Minibinder designs against an ATP synthase delta/epsilon subunit

The target is the ATP synthase F1 complex delta/epsilon subunit N-terminal domain-containing protein from the Patescibacteria group.

Target sequence (possibly a single domain): MAVQNTFHLVVASVGEKRFDGPAVSVTFPGTDGELTVLAHHEPFVTTLKAGTITIRGGEDGAKNIPIEGGVLEVSGNRAVVLL

Starting binder: MSLEERVEAIMRAFKKQGISPEEFARRLERYAESVMVVEPDVDYERFFKIFEKVLKKVFKGSEDKEVRREWRRVLRFLRRRWRRRR

Here is the predicted structure of the unmutated complex.
């Protein structure tokens, strides 16, 4: 009955996508501090520092993607990480 | 958000970091390349037009000739780098 609140997450680097799928929540290592994005978050853009992206709500529990930095863009129920 | 709005946000973040014009151009180039992986309909020509427009906007508000020359230097570095990729 209940519809799960998800958004679309893409994690891309030059030449490949590291993740492309639904998420319930994702935690990012922002340069101004750790931040968590949920479905329907207000639009924003920020920079990321070295750390780990933690993705929750996928098929096999939490997924962790280590990164050295990048850009996070959130809009339209979608988050794109540009490594 | 439109591509122009996204570029403005990124440029303001880079400007806040106080990086050199050459490093600014390098980061803008990487950003454009990463976006084109996700949005293949966007090309270097469209990015260059947007970068020129937004750099003028972001560095607007200074009467200082050195500040106005800063964004032109960024564009010059970008043109040089992109010539090599074509």

None of these binders has been made or assayed, so every structure and outcome is a computed prediction.

Design 1. Val7Ala/Arg76Glu ranks about level with the starting binder, which remains the reference. Binder position 7, in helix 1, and position 76, in helix 4, make no lasting contact with the target before or after the edits. That probably explains why a smaller side chain and a reversed charge pass with little effect.

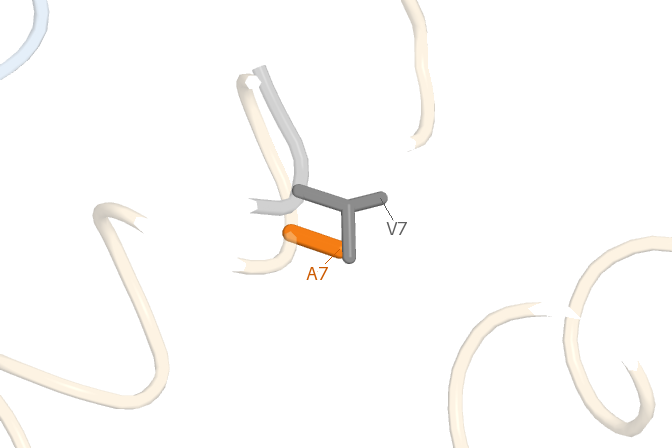
Val7Ala, with no target residue near enough to draw; close-ups show the old side chain in gray, the new one in orange and target residues in blue. In every panel, a dashed line is a polar contact in that particular model; only those that persist from model to model count as bonds in the text.

Design 2. Ile19Val/Ser34Leu ranks higher and becomes the reference. In binder helix 2, Ser34 rests against target Leu82 and hydrogen-bonds to the backbone of target Leu83. Leu34 gives up that bond but lies across target Ser13, Val14, Leu82 and Leu83, a largely nonpolar patch suited to leucine. Elsewhere, binder Met1 gains contact with target Phe44, and binder Glu39 comes near the like-charged target Glu73. Loop position 19 stays off the target, so Leu34 is the likelier source of the gain, although the edits are not tested apart.

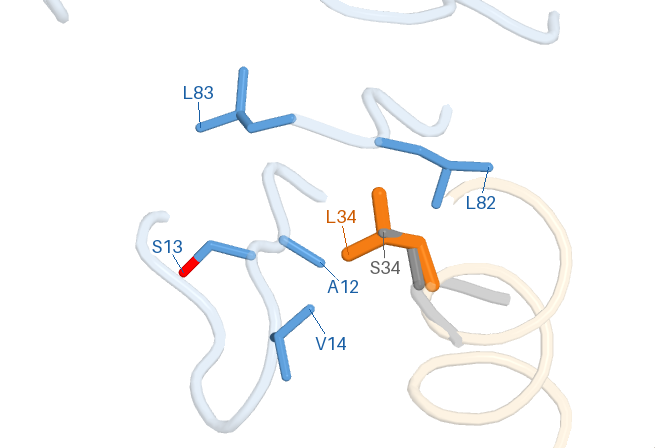
Ser34Leu with target Ala12, Ser13, Val14, Leu82 and Leu83.

Design 3. Tyr31His/Val37His comes out far behind in the prediction and is dropped. Tyr31, in binder helix 2, presses against target Val71, Glu73 and Leu82 and hydrogen-bonds to that glutamate. His31 keeps the bond but loses the packing, and the binder shifts, ending the approach of its Glu39 to target Glu73. Position 37 has no stable contact in either form. The hydrogen bond alone seems a poor substitute for the larger, more hydrophobic ring.

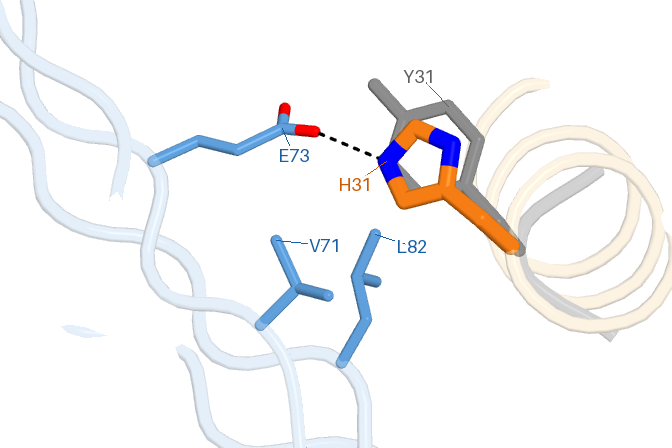
Tyr31His with target Val71, Glu73 and Leu82.

Design 4. Met1Leu/Val35Leu ranks much lower, leaving design 2 as the reference. The binder's N-terminal Met1 lies along target Pro43, Phe44 and Val45, whereas Leu1 reaches only the phenylalanine. In helix 2, Val35 grazes target Leu82, and Leu35 loses even that. Binder Phe14 gains contact with target Val71 while binder Tyr31 loses it. Both edits preserve hydrophobic character, so the cost probably lies in shape.

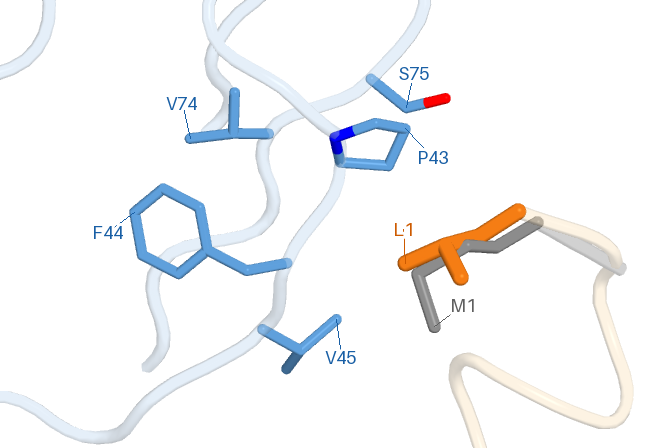
Met1Leu with target Pro43, Phe44, Val45, Val74 and Ser75.

Design 5. Met1Val/Val37Leu also falls far behind the reference and is set aside. Val1 keeps target Pro43 but no longer covers target Phe44 or Val45. Leu37 only brushes target Ser13 and Gly15, and binder Val38 comes away from target Val80. Together with design 4, this suggests that the long, flexible methionine follows the target surface better than a branched residue does.

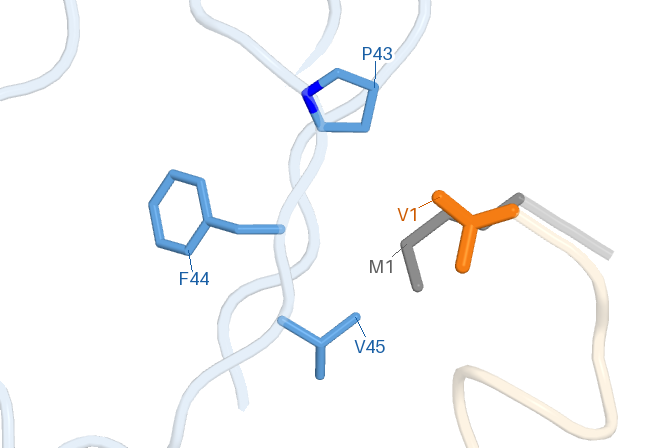
Met1Val with target Pro43, Phe44 and Val45.

Design 6. Ala13Ser/Gln17Glu ranks lower and is not kept. Both positions are in binder helix 1, near target Thr47. Ser13 turns alanine's faint contact with the threonine into a hydrogen bond, but Glu17 loses the bond that Gln17 makes to it. Glutamine's amide can donate a hydrogen bond and a charged carboxylate cannot, which may outweigh whatever the serine adds.

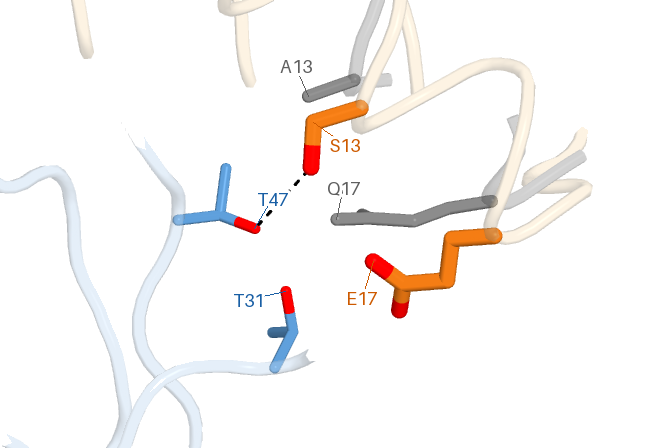
Ala13Ser/Gln17Glu with target Thr31 and Thr47.

Design 7. With Phe14Met/Tyr31Val the binder ranks much lower, and the reference stands. The prediction gives no reliable placement, so the new contacts are unknown. In the reference, Phe14 of helix 1 lightly touches target Thr47, and Tyr31 spans target Val71, Glu73 and Leu82. Valine has neither tyrosine's reach nor its hydroxyl, a plausible cause, though the loss of the Phe14 ring may contribute.

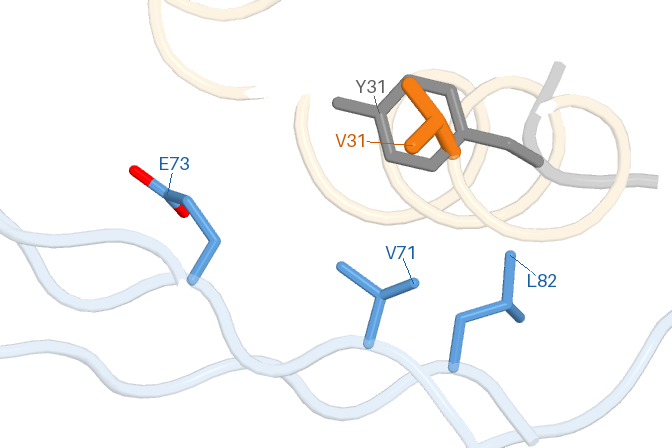
Tyr31Val with target Val71, Glu73 and Leu82.

Design 8. Ile10Val/Phe77Leu comes out ahead in the prediction and is the new reference. Ile10, in binder helix 1, contacts target Val45 and Val71, while the shorter Val10 keeps only the latter. Position 77, in helix 4, is away from the target either way. The contacts do not explain the gain; a subtle change in how the helices settle is possible, and neither edit can be credited alone.

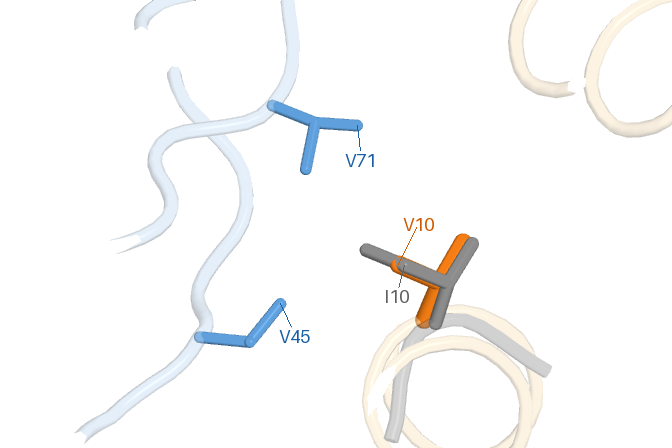
Ile10Val with target Val45 and Val71.

Design 9. Ala9Gln/Arg30Gln ranks far lower and is discarded. Gln9, in helix 1, still sits against target Val45, and Gln30, in helix 2, still hydrogen-bonds to the backbone of target Leu83, so the contacts offer no clear reason. Glutamine may be too bulky at position 9. Since target Leu83 ends the chain shown, the positive charge of binder Arg30 might also suit its terminal carboxylate.

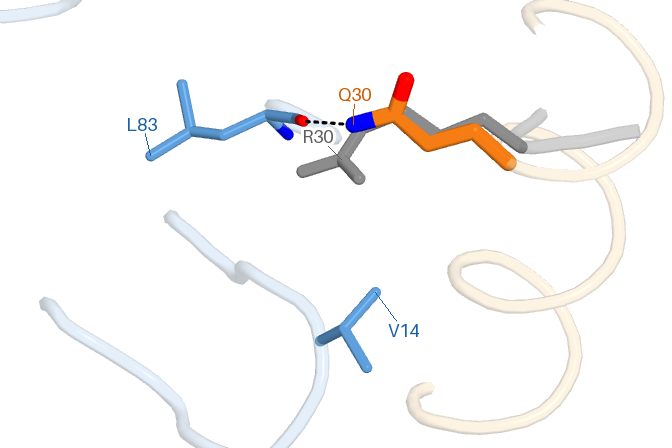
Arg30Gln with target Val14 and Leu83.

Design 10. Arg6Leu/Ala9Leu comes out far behind, and design 8 remains the reference. The variant cannot be positioned on the target with confidence. In the reference, both helix 1 residues lean on target Val45, and Arg6 also forms a salt bridge with target Glu73, which leucine cannot do. Losing that bridge is one likely cost, and crowding at position 9 is another that would fit design 9 as well.

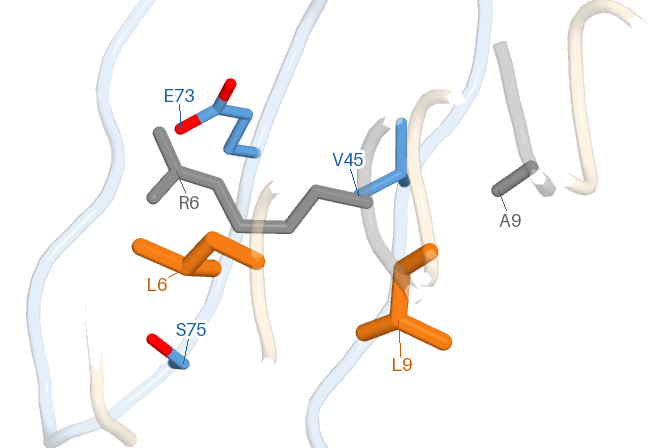
Arg6Leu/Ala9Leu with target Val45, Glu73 and Ser75.

Design 11. Gln17Glu/Ser20Gly ranks below the reference and is not carried forward. Glu17 loses glutamine's hydrogen bond to target Thr47 and only skims target Thr31 and Thr47. Binder loop position 20 has no lasting contact as serine or glycine. Gln17Glu has now lowered the ranking with different partner edits, which strengthens the inference that the neutral amide matters.

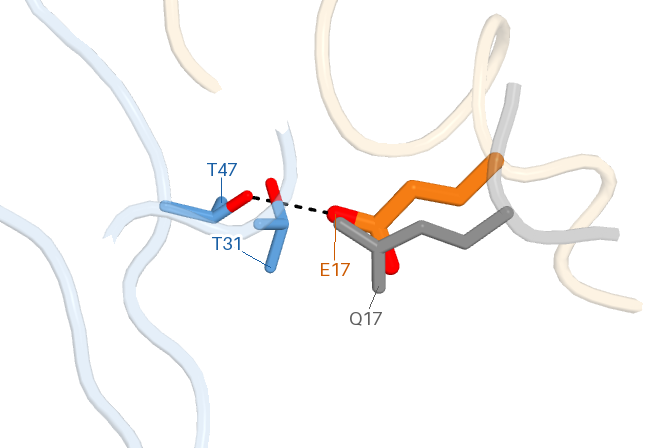
Gln17Glu with target Thr31 and Thr47.

Design 12. Gln17Thr/Leu34Phe ranks much lower, so the reference is unchanged. No dependable binding arrangement emerges. Threonine may be too short to reproduce the bond from binder Gln17 to target Thr47. Phenylalanine, rigid and bulky, may not fit where binder Leu34 meets target Ser13, Val14, Leu82 and Leu83.

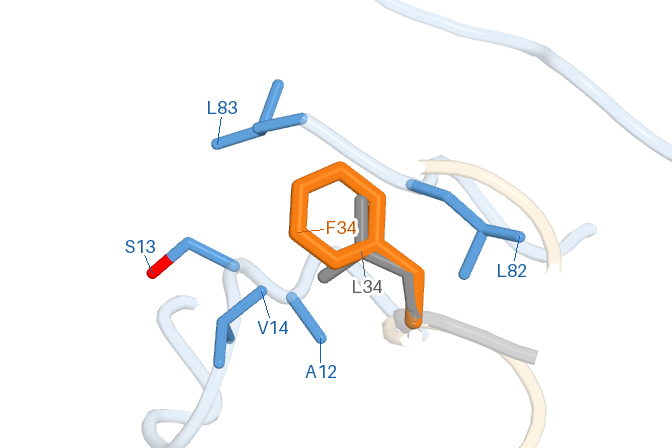
Leu34Phe with target Ala12, Ser13, Val14, Leu82 and Leu83.

Design 13. Tyr31Leu/Leu34Phe lands far behind in the prediction and is dropped. Its position on the target is likewise uncertain. The edits alter neighboring turns of helix 2 that both bear on target Leu82, and Leu31 cannot supply tyrosine's hydrogen bond to target Glu73. Moving the aromatic ring along the helix apparently does not preserve the fit, though either edit could be responsible.

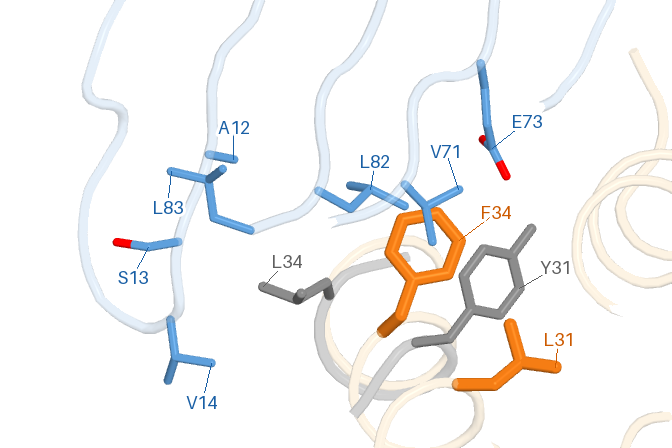
Tyr31Leu/Leu34Phe laid onto the reference's pose, with target Ala12, Ser13, Val14, Val71, Glu73, Leu82 and Leu83.

Design 14. Val10Ile/Phe14Gln ranks far below the reference and is not kept. The model finds no convincing placement for it. In the reference, binder Val10 meets target Val71, and binder Phe14 rests on target Thr47. Isoleucine at position 10 is compatible with the interface in earlier references, so suspicion falls mainly on replacing the Phe14 ring with a flexible, polar side chain.

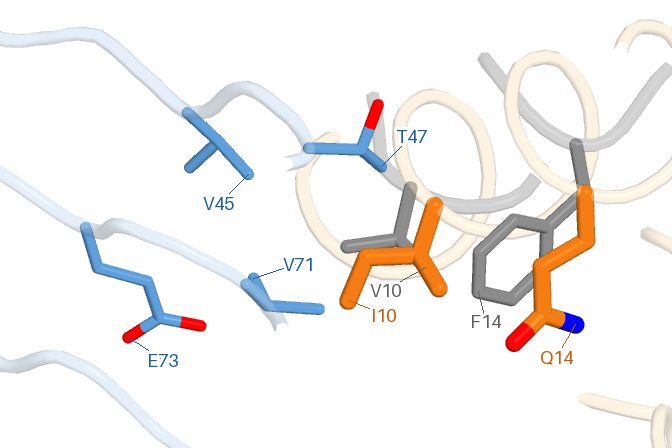
Val10Ile/Phe14Gln with target Val45, Thr47, Val71 and Glu73.

Design 15. Leu34Ala/Phe48Val comes out far behind, and design 8 is still the reference. Ala34 retains target Leu82 but cannot reach target Ser13, Val14 or Leu83. Binder Arg6 moves off target Val45 to lie against target Glu73, and binder Glu39 moves away from that glutamate. An underfilled patch at position 34 is a likely cost. Position 48, in helix 3, does not touch the target, but shrinking it could disturb the binder's own fold.

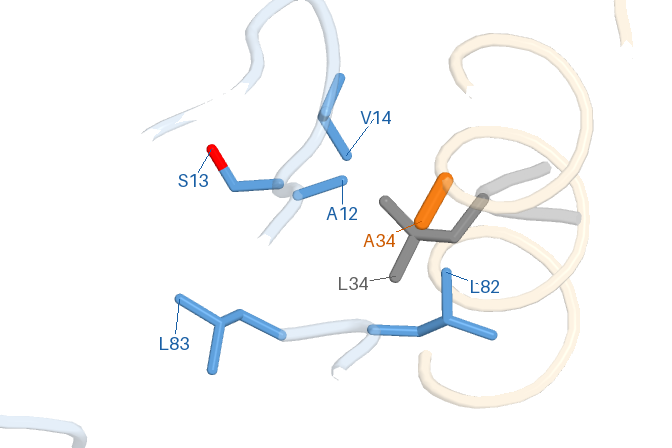
Leu34Ala with target Ala12, Ser13, Val14, Leu82 and Leu83.

Design 16. Ala13Gln/Phe14Tyr ranks higher and takes over as the reference. Where Ala13 hardly reaches target Thr47, Gln13 lies against it and hydrogen-bonds to target Thr31, Asp32 and Thr47. A long side chain that both donates and accepts hydrogen bonds suits this polar region. Tyr14 keeps a ring on target Thr47, as Phe14 does. The new bonds point to Gln13 as the main contributor, but the edits are not separated.

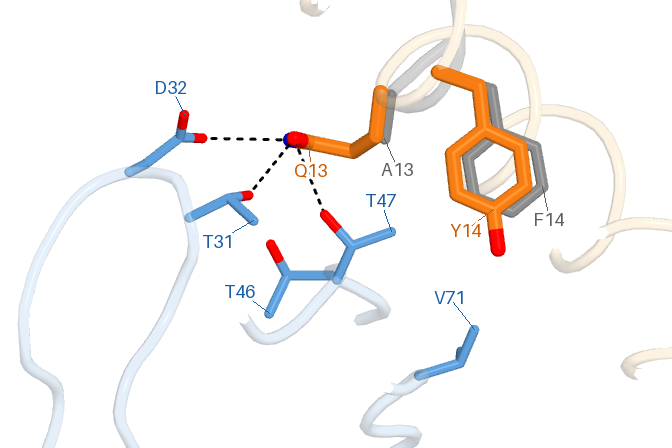
Ala13Gln/Phe14Tyr with target Thr31, Asp32, Thr46, Thr47 and Val71.

Design 16 is the best overall. It carries Ile10Val/Ala13Gln/Phe14Tyr/Ile19Val/Ser34Leu/Phe77Leu, ranks far higher than the starting binder, and has a confidently predicted interface.

Final binder: MSLEERVEAVMRQYKKQGVSPEEFARRLERYAELVMVVEPDVDYERFFKIFEKVLKKVFKGSEDKEVRREWRRVLRLLRRRWRRRR

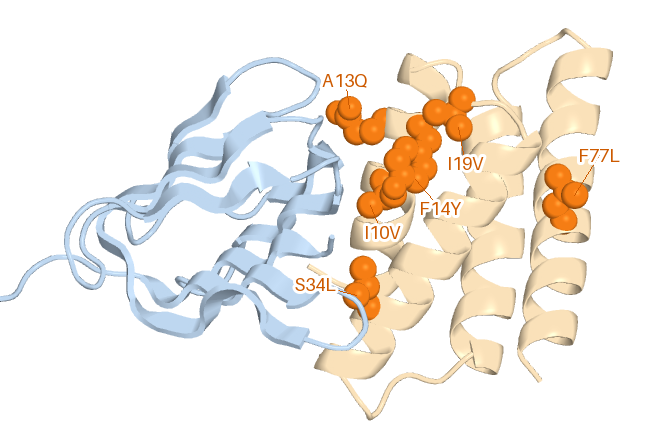
The final complex, with the target in pale blue, the binder in pale orange and side chains that differ from the start as orange spheres.

The predictions favor a binder whose first two helices cover the target's nonpolar strand residues with closely fitted side chains. Because the edits come in pairs, preferences at single positions remain inferences. In binder helix 2, position 31 appears to need tyrosine, which covers target Val71 and Leu82 while bonding to target Glu73. Position 34 does best with a medium-sized hydrophobe, leucine, against target Ser13, Val14, Leu82 and Leu83. Arginine is favored at position 30, beside the end of the target chain.

Along the binder's N-terminus and helix 1, the predictions favor flexible Met1 over target Pro43, Phe44 and Val45, and Arg6 paired with target Glu73. They also favor small Ala9 against target Val45 and Val10 against target Val71. The polar region of target Thr31, Asp32 and Thr47 suits glutamines at binder positions 13 and 17, with an aromatic ring at 14. In the final model, binder Lys16 adds a salt bridge to target Asp32, while binder Glu39 remains near the like-charged target Glu73, a possible repulsion that no edit tests directly.

The changes to avoid, judging by the predictions, are branched residues at binder position 1, loss of the charge at 6 or 30, extra bulk at 9, and removal of the ring at 14. The same goes for glutamate or threonine at 17, smaller substitutes for Tyr31, and alanine or phenylalanine at 34.